Q: What are the target and the starting design, and how do they sit together?

The target, a cyanobacterial HigB family toxin from a type II toxin-antitoxin system: MHLISICNLREDAAKYPDLKKEIEDWHITVKKAEWQNLEDVRKISRDAEAVGNFTVFNIKGNDYPLIVGINYETKEVHYKYLLTYAEYNK

The starting nanobody, numbered sequentially rather than by an antibody scheme: QVQLVETGGGLVQPGGSLKLSCAASGSDFDNYFMGWYRQAPGKQRELVATMFPGGGTLSEDSVKGRFTISRDNAKNTVYLQMNSLKPEDTAVYYCNALRLGRGRADYWGQGTQVTVSS

This is the structural model for those sequences.
């Protein structure tokens, strides 16, 4: 899959020094992935959840919800939002 | 004991406006995605708009610029302001409260009918 807006994701993640490695590891997972549907996503990322047409990945043990749009036909992953768990839970 | 109650549905002409309300009770919903889905006859339920716990929003592209989601935390109420309504917006609109992660929970209201017709 091709990750769109990786530069924006890296910029947003830079606020959290411990998050950089997790984001780059996730990006490697996306590049290697051949997802055709949400079921395929959940085989790799068991915690992934759907919110309407968006997919939420739980980065670093649920501390950072990562919200993306996935186009399974074009094999693109579009970065939308990176949240902190405090914002997500509050 | 958790309840989501939708109000504000009805019949409206194309180009008109409606404001939906979802009153939430029985829990503290600060940590929930609070928002709206819709289901037209013969179609699957689809996201319209939802608000993150922190106040950011997600909405479907077809409603961007026309629909605005807002929240009154003091009243535990989420609103959907629907402007420039089209016949294609005709559906049952459902309120949803979704908490992801630890303590996952997913609550739905009963729905309110919105009909956009001449």
């Amino acid at each position: 899959m091709h990750l769109i807006s990786i530069c924006n994701l890296r910029e947003d993640a830079a606020k959290y020094p411990d998050l950089k490695k997790e984001i780059e590891d996730w990006h490697i997972t996306v590049k290697k992935a051949e997802w055709q549907n949400l079921e395929d996503v959940r085989k790799i990322s068991r915690d992934a959840e759907a919110v309407g047409n968006f997919t939420v990945f739980n980065i670093k043990g649920n501390d950072y919800p990562l919200i993306v749009g996935i186009n399974y036909e074009t094999k693109e992953v579009h970065y939308k939002y990176l949240l902190t768990y405090a914002e997500y839970n509050k | 004991q958790v309840q989501l109650v939708e109000t504000g549905g009805g019949l409206v002409q194309p180009g008109g406006s409606l404001k939906l309300s979802c009153a939430a009770s029985g829990s503290d919903f600060d940590n929930y995605f609070m928002g709206w889905y819709r289901q037209a006859p013969g179609k699957q339920r689809e996201l319209v708009a939802t608000m993150f716990p922190g106040g950011g929003t997600l909405s479907e592209d077809s409603v961007k610029g026309r629909f605005t989601i807002s929240r009154d935390n003091a009243k535990n109420t989420v609103y959907l302001q629907m402007n420039s309504l089209k016949p294609e917006d005709t559906a049952v609109y459902y309120c949803n409260a979704l908490r992801l992660g630890r303590g996952r929970a997913d609550y739905w209201g009963q729905g309110t009918q919105v009909t956009v017709s001449s």

A: All structures and outcomes here are computed, so experiments might show something different. The binder lies across the target's strands and adjoining loops. Its CDR2 residues Phe52 and Leu58 cover a patch formed by target Phe54, Ile67, Tyr81 and Leu83. In CDR3, Leu100 rests against target Glu49 and Val56, and Arg104 forms a salt bridge with Glu49. Each variant is compared with the template, the best design up to that point.

Q: What does F52N/L98F do? Binder Phe52 contacts target Ile67, Tyr81 and Leu83, while Leu98 grazes Val51.

A: The calculation disfavors it and gives no reliable binding arrangement. Asparagine is probably too polar for that hydrophobic patch, though the bulkier Phe98 may also matter.

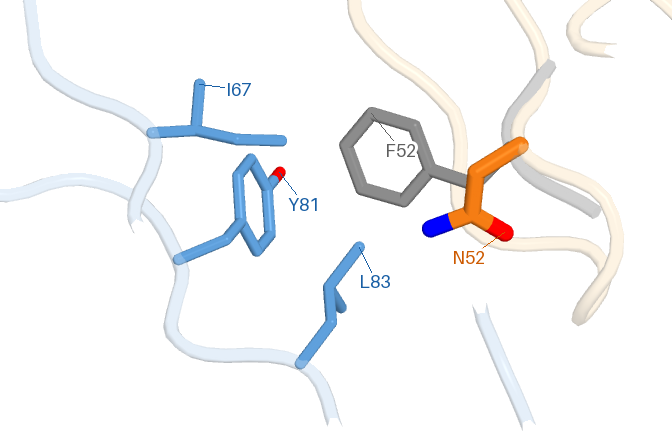
F52N beside target Ile67, Tyr81 and Leu83, with the old side chain gray, the new one orange and target residues blue. In every panel, a dashed line is a polar contact in that particular model; a bond that most other predictions lack is treated as absent in the text.

Q: And T50F/L58F/L98I? Binder Thr50 and Leu98 brush target Val51, and Leu58 lies against Phe54, Ile67 and Tyr81.

A: This variant is disfavored, and its placement is uncertain. Two added rings might crowd the interface, but the three effects cannot be separated.

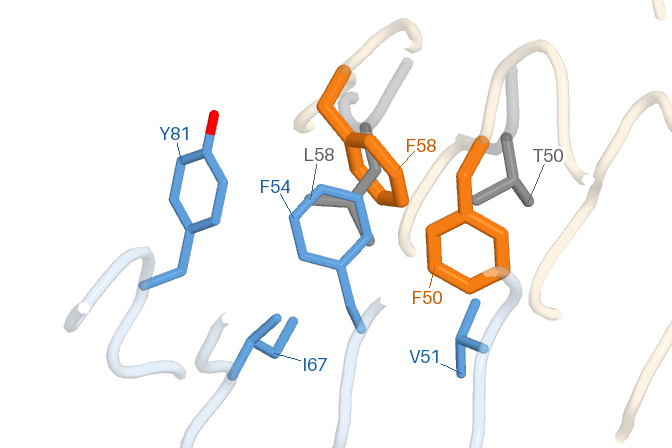
L58F and T50F near target Val51, Phe54, Ile67 and Tyr81.

Q: What about P53Q alone? Binder Pro53, in CDR2, has no lasting contact with the target.

A: The calculation favors it, making it the template. Gln53 has no lasting contact either. Elsewhere, binder Gly101 and Arg102 gain hydrogen bonds to target Glu49 and the Gly61 backbone, while Phe52 loses Ile67 and Tyr81. The effect seems indirect, perhaps through loop shape.

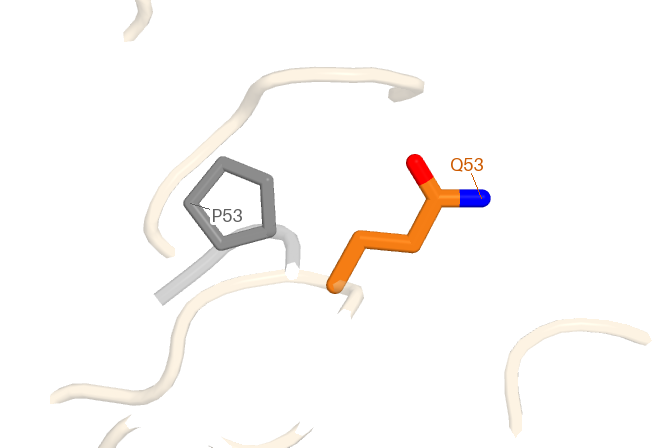
P53Q, with no target residue close enough to be drawn.

Q: How does F33E/L58T/L98S fare? Binder Phe33 now touches target Ile67, Leu98 touches Val51, and Leu58 spans Val51, Phe54, Ile67 and Tyr81.

A: It is strongly disfavored, with no dependable pose. Three hydrophobic side chains become polar or charged, which probably leaves this nonpolar surface poorly covered.

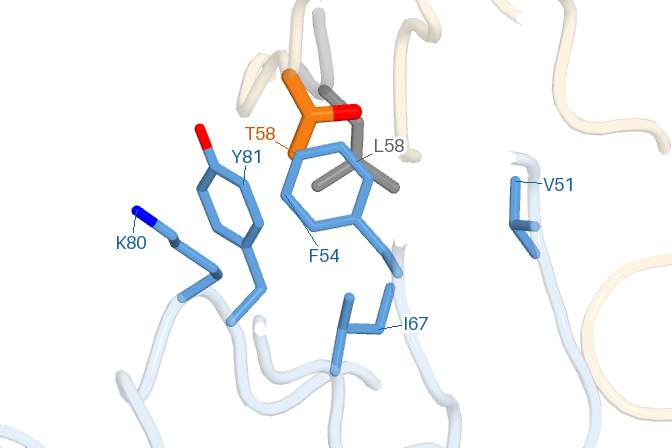
L58T among target Val51, Phe54, Ile67, Lys80 and Tyr81.

Q: What of G56H/L58Y/L100K? Binder Gly56 skims target Tyr81, Leu58 holds the same patch, and Leu100 contacts Glu49, Val51 and Val56, with a backbone hydrogen bond to Tyr85.

A: The calculation strongly disfavors this set and cannot place it with confidence. Despite nearby Glu49, lysine's charge may be costly against the valines. The two new rings could also contribute.

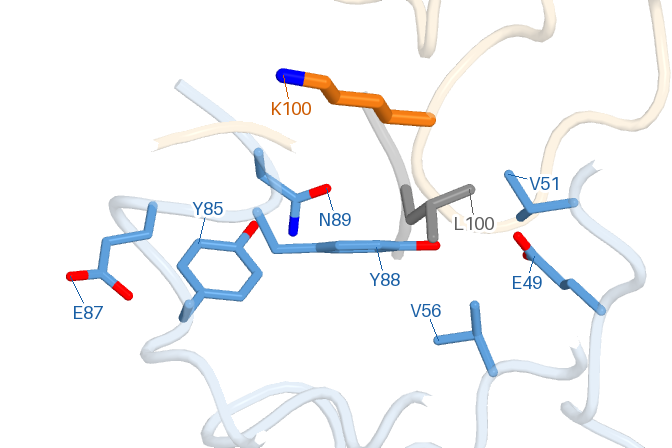
L100K near target Glu49, Val51, Val56 and Tyr85.

Q: How about N31S/F33M/F52I? Binder Asn31 touches target Tyr85 and hydrogen-bonds to the Ala86 backbone, Phe33 meets Ile67, and Phe52 meets Leu83.

A: This combination is favored and becomes the template. The pose shifts: Ser31 meets target Tyr88, Met33 lightly touches Val51 and Ile67, and Ile52 reaches Tyr81 as well as Leu83. Binder Leu100 trades Glu49 and Val51 for Pro65 and Ile67. Slimmer hydrophobic side chains may let the surfaces settle together, though no single substitution can be credited.

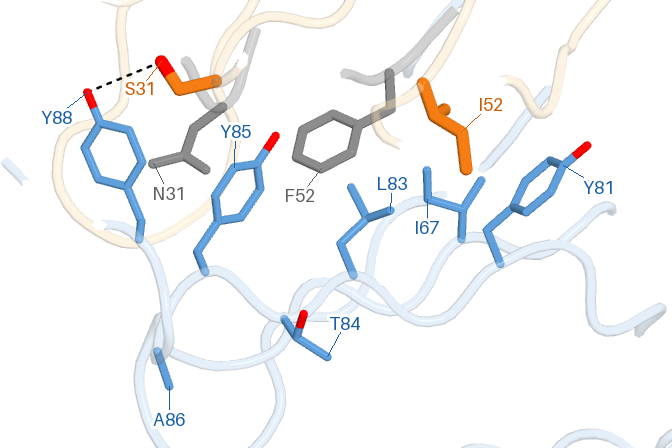
F52I and N31S with target Tyr81, Leu83, Tyr85 and Tyr88.

Q: What happens with G56F/L100V/R102H? Binder Gly56 still skims target Tyr81, and Leu100 contacts Val56, Pro65 and Ile67. Arg102 touches Asn62, hydrogen-bonds with it backbone to backbone, and forms a salt bridge with Asp63.

A: It is heavily disfavored, and no clear pose emerges. Valine has less reach than leucine, and mostly neutral histidine is a poor partner for Asp63. Either could matter, as could the bulk of Phe56.

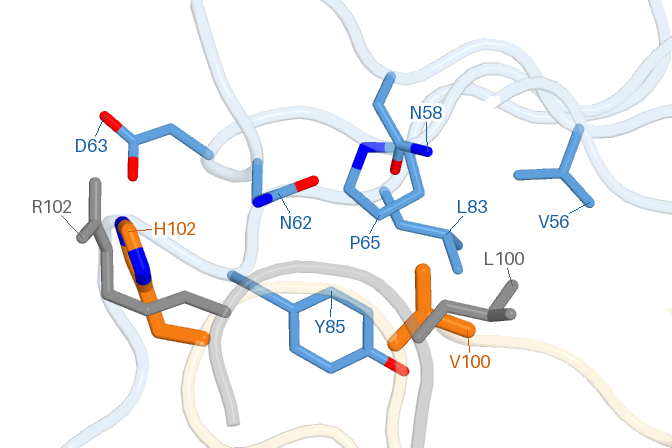
L100V and R102H near target Val56, Asn62, Asp63 and Pro65.

Q: S31N/Q53P restores two starting residues. Binder Ser31 touches target Tyr88, and Gln53 has no regular partner. What follows?

A: The calculation favors the pair, so it is carried forward, leaving only F33M/F52I changed from the start. Asn31 returns to target Tyr85, and Pro53 now rests on Leu83. Proline's nonpolar ring may be more useful in the shifted pose, so the better residue at a position can depend on its neighbors.

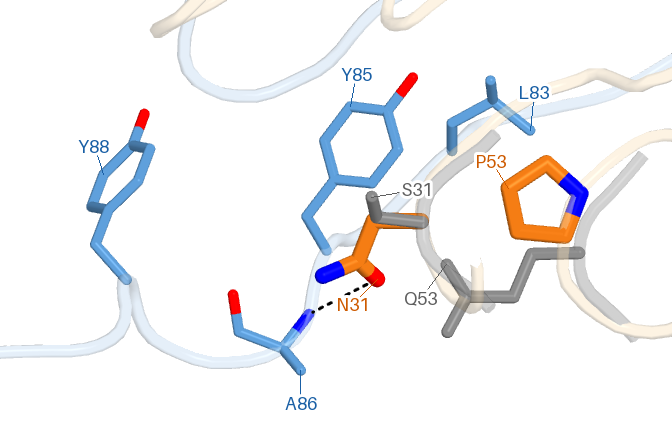
Q53P and S31N near target Leu83, Tyr85 and Tyr88.

Q: And I52L/G56L/D106N? Binder Ile52 contacts target Tyr81 and Leu83, Gly56 grazes Tyr81, and Asp106 has no persistent contact.

A: This variant is strongly disfavored. Leu52 exchanges target Leu83 for Ile67, Leu56 leans on Tyr81, and Asn106 stays uninvolved. Binder Thr57 loses its backbone hydrogen bond to Tyr81, and CDR3 loses contacts with Ile67 and Asn62. The leucines may nudge CDR2 out of position.

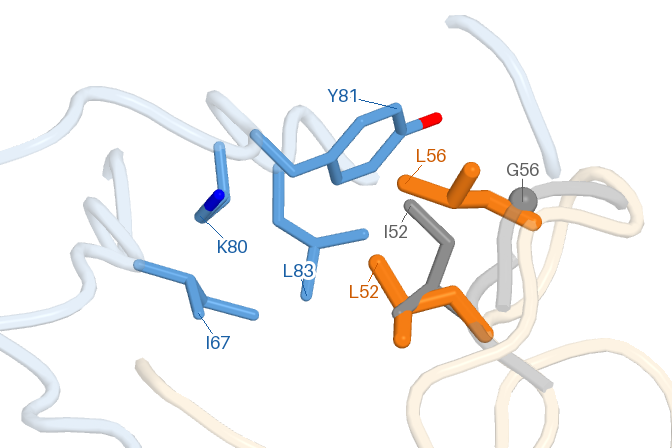
I52L and G56L beside target Ile67, Lys80, Tyr81 and Leu83.

Q: What does L58N/R104K do? Binder Leu58 contacts target Phe54, Ile67, Lys80 and Tyr81, and Arg104 pairs with Glu49.

A: The calculation disfavors it. In a different pose, Asn58 hydrogen-bonds with target Lys80 and Tyr81 but leaves Phe54 and Ile67. Lys104 keeps the salt bridge and touches Val51. The new hydrogen bonds probably fail to repay the lost hydrophobic contact.

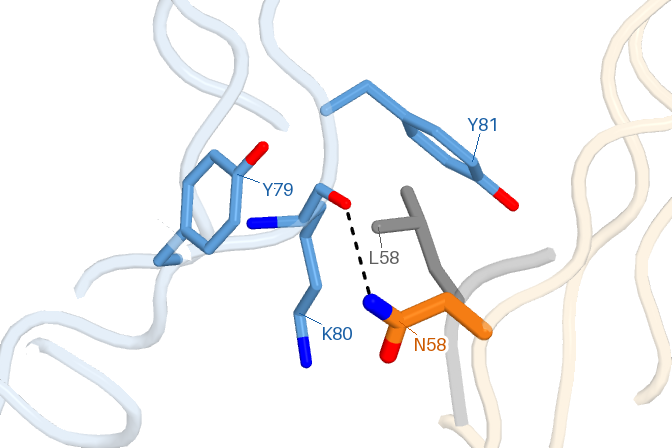
L58N alongside target Tyr79, Lys80 and Tyr81.

Q: What about D28N/R99S/L100Q? Binder Asp28 has no stable contact, and Arg99 lies against target Tyr85. Leu100 meets Val56, Pro65 and Ile67, and its backbone bonds to Tyr85.

A: It is strongly disfavored, without a trustworthy pose. Glutamine brings a polar amide to a hydrophobic site, and serine is probably too short to cover Tyr85.

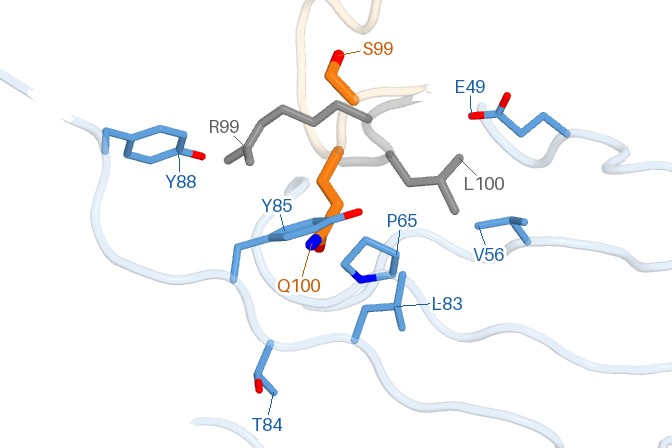
L100Q and R99S near target Val56, Pro65 and Tyr85.

Q: How does L58A/R99G/R104I fare? Binder Leu58 covers target Phe54, Ile67, Lys80 and Tyr81, Arg99 touches Tyr85, and Arg104 pairs with Glu49.

A: The calculation strongly disfavors it and finds no convincing arrangement. Two contacting side chains are cut back and the charge facing Glu49 disappears, so several losses probably add up.

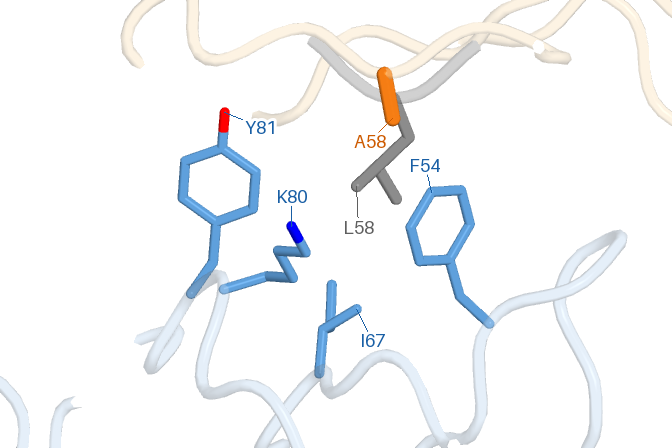
L58A facing target Phe54, Ile67, Lys80 and Tyr81.

Q: What of D28E/G56E/S59E? Binder Asp28 has no regular partner, while Gly56 and Ser59 only brush target Tyr81 and Phe54, respectively.

A: These substitutions are favored and enter the template. Glu56 forms a salt bridge with target Lys80 and rests against Phe54, while Glu28 and Glu59 make no lasting contacts. The pose shifts, bringing binder Met33 onto Val51 and Phe54 and taking Leu47 off Gly52 and Phe54. The new charge pair is a plausible cause, although Glu56 is never tested alone.

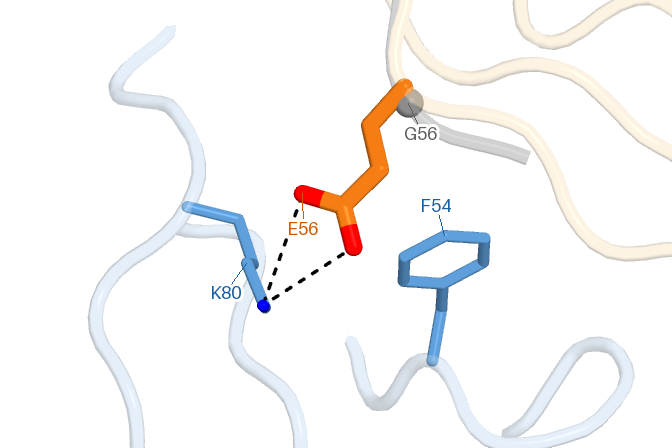
G56E beside target Phe54 and Lys80.

Q: And P53F/R99V? Binder Pro53 now nestles against target Ile67, Tyr81 and Leu83, while Arg99 just reaches Tyr85.

A: The pair is heavily disfavored, and its pose is unresolved. Phenylalanine may be too large for proline's place, and valine may give up Tyr85.

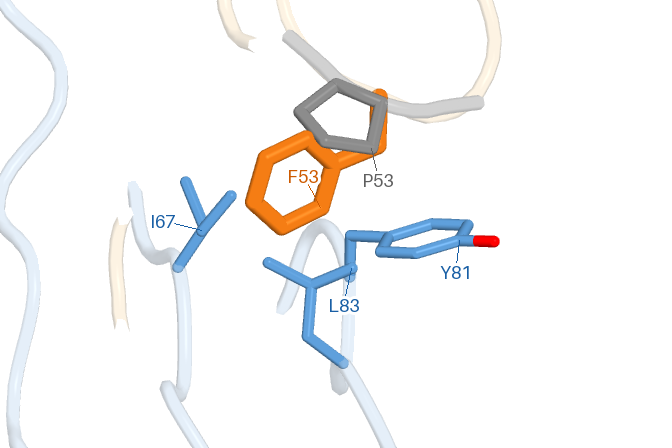
P53F against target Ile67, Tyr81 and Leu83.

Q: What about P53Q/R99H, which replaces the same two residues with the same contacts?

A: The calculation strongly disfavors it, again with no reliable pose. Glutamine was favored when position 53 had no steady contact, but here it would face a hydrophobic patch. That may explain the reversal, though His99 could share responsibility.

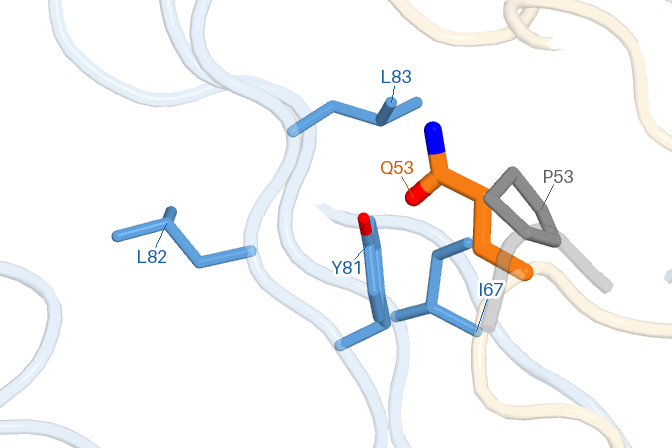
P53Q near target Ile67, Tyr81 and Leu83.

Q: How about T57M/L58T/L98F? Binder Thr57 grazes target Phe54, Leu58 now lies on Gly52, Asn53 and Phe54, and Leu98 skims Glu49 and Val51.

A: It is strongly disfavored. Met57 has no steady partner and Thr58 keeps only target Phe54, although Phe98 makes fuller contact with Glu49 and Val51. Binder Pro53 loses Leu83 and Glu56 loses Phe54. A loosened CDR2 seems to outweigh the gains, which include a salt bridge from binder Asp30 to target Lys90.

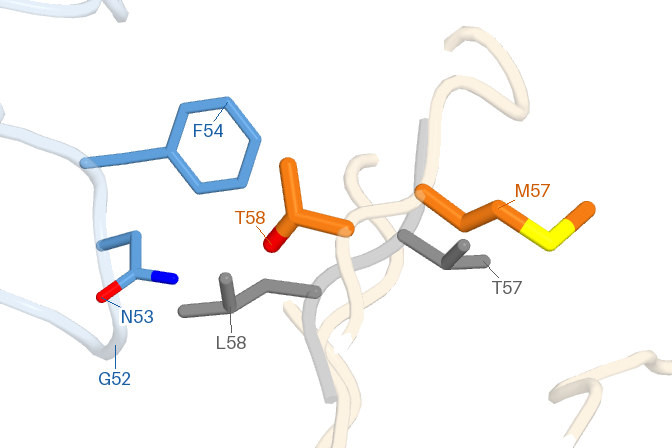
L58T and T57M near target Gly52, Asn53 and Phe54.

Q: What happens with L58W/L100F? Binder Leu58 lies on target Gly52, Asn53 and Phe54, and Leu100 contacts Val56, Pro65, Ile67 and Leu83.

A: The calculation favors this variant, and it becomes the template. Trp58 keeps the same partners. Phe100 retains target Val56 and Pro65, exchanges Ile67 and Leu83 for Glu49, and makes a backbone hydrogen bond to Tyr85. Broad rings may cover these surfaces more fully, though their shares are unknown. Earlier variants with rings at 58 were disfavored, but had other substitutions and a template in which that position faced Ile67 and Tyr81.

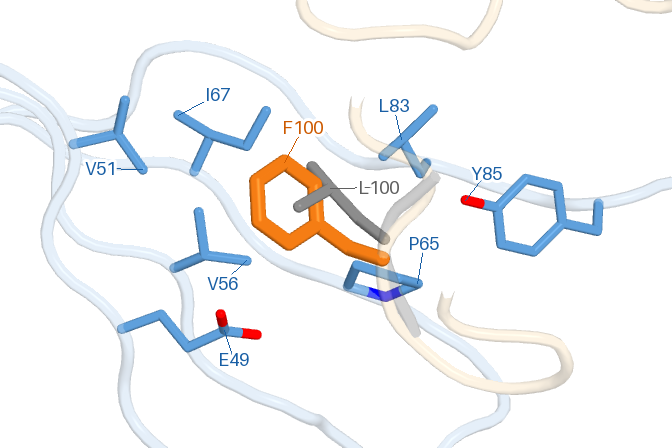
L100F among target Glu49, Val56, Pro65 and Tyr85.

Q: And R99V by itself? Binder Arg99 rests against target Tyr85.

A: It is disfavored by the calculation. Val99 makes no lasting contact, binder Arg102 loses its backbone hydrogen bond with target Asn62, and Pro53 loses Ile67, despite some gains elsewhere. Arginine's long side chain probably suits the tyrosine ring and may help position CDR3.

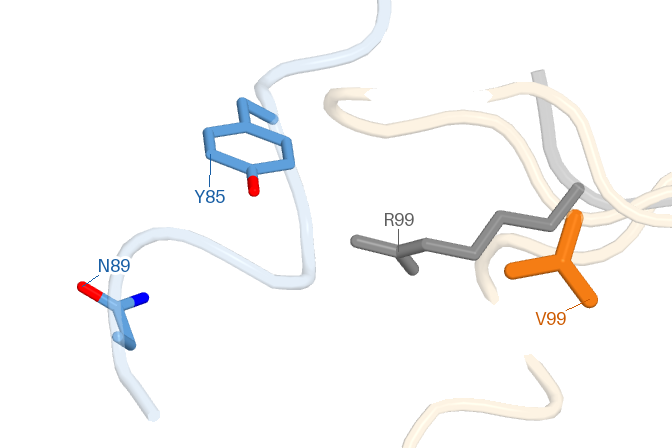
R99V near target Tyr85 and Asn89.

Q: Which design comes out best overall?

A: The one carrying D28E/F33M/F52I/G56E/L58W/S59E/L100F. The calculation strongly favors it over the start, and its interface is predicted with confidence.

Its sequence: QVQLVETGGGLVQPGGSLKLSCAASGSEFDNYMMGWYRQAPGKQRELVATMIPGGETWEEDSVKGRFTISRDNAKNTVYLQMNSLKPEDTAVYYCNALRFGRGRADYWGQGTQVTVSS

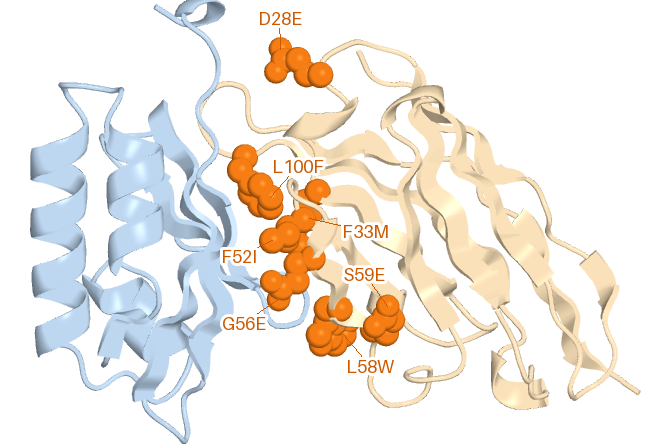
The whole final complex, with the target pale blue, the binder pale orange and side chains that differ from the start as orange spheres.

Q: So what does this target want from a binder?

A: The predictions favor a hydrophobic center with matched charges around it. Compact binder Ile52 and Pro53 together cover target Phe54, Ile67, Tyr81 and Leu83, while flexible Met33 lies over Val51 and Phe54. Large rings suit the final pose in two places: Trp58 on the target's Gly52 to Phe54 stretch, and Phe100 on Val56 and Pro65.

Around these, binder Glu56 pairs with target Lys80, Arg102 with Asp63, and Arg104 with Glu49, while Asn31 and Arg99 rest against Tyr85. Only Arg99 among these is supported by a lone substitution.

The predictions argue against small or polar replacements at binder positions 58 and 100, asparagine at 52, uncharged bulk at 56, shortening Arg99, and replacing Pro53 once it sits on the hydrophobic patch. Most of those warnings come from combined substitutions, so they are tendencies that may depend on the pose.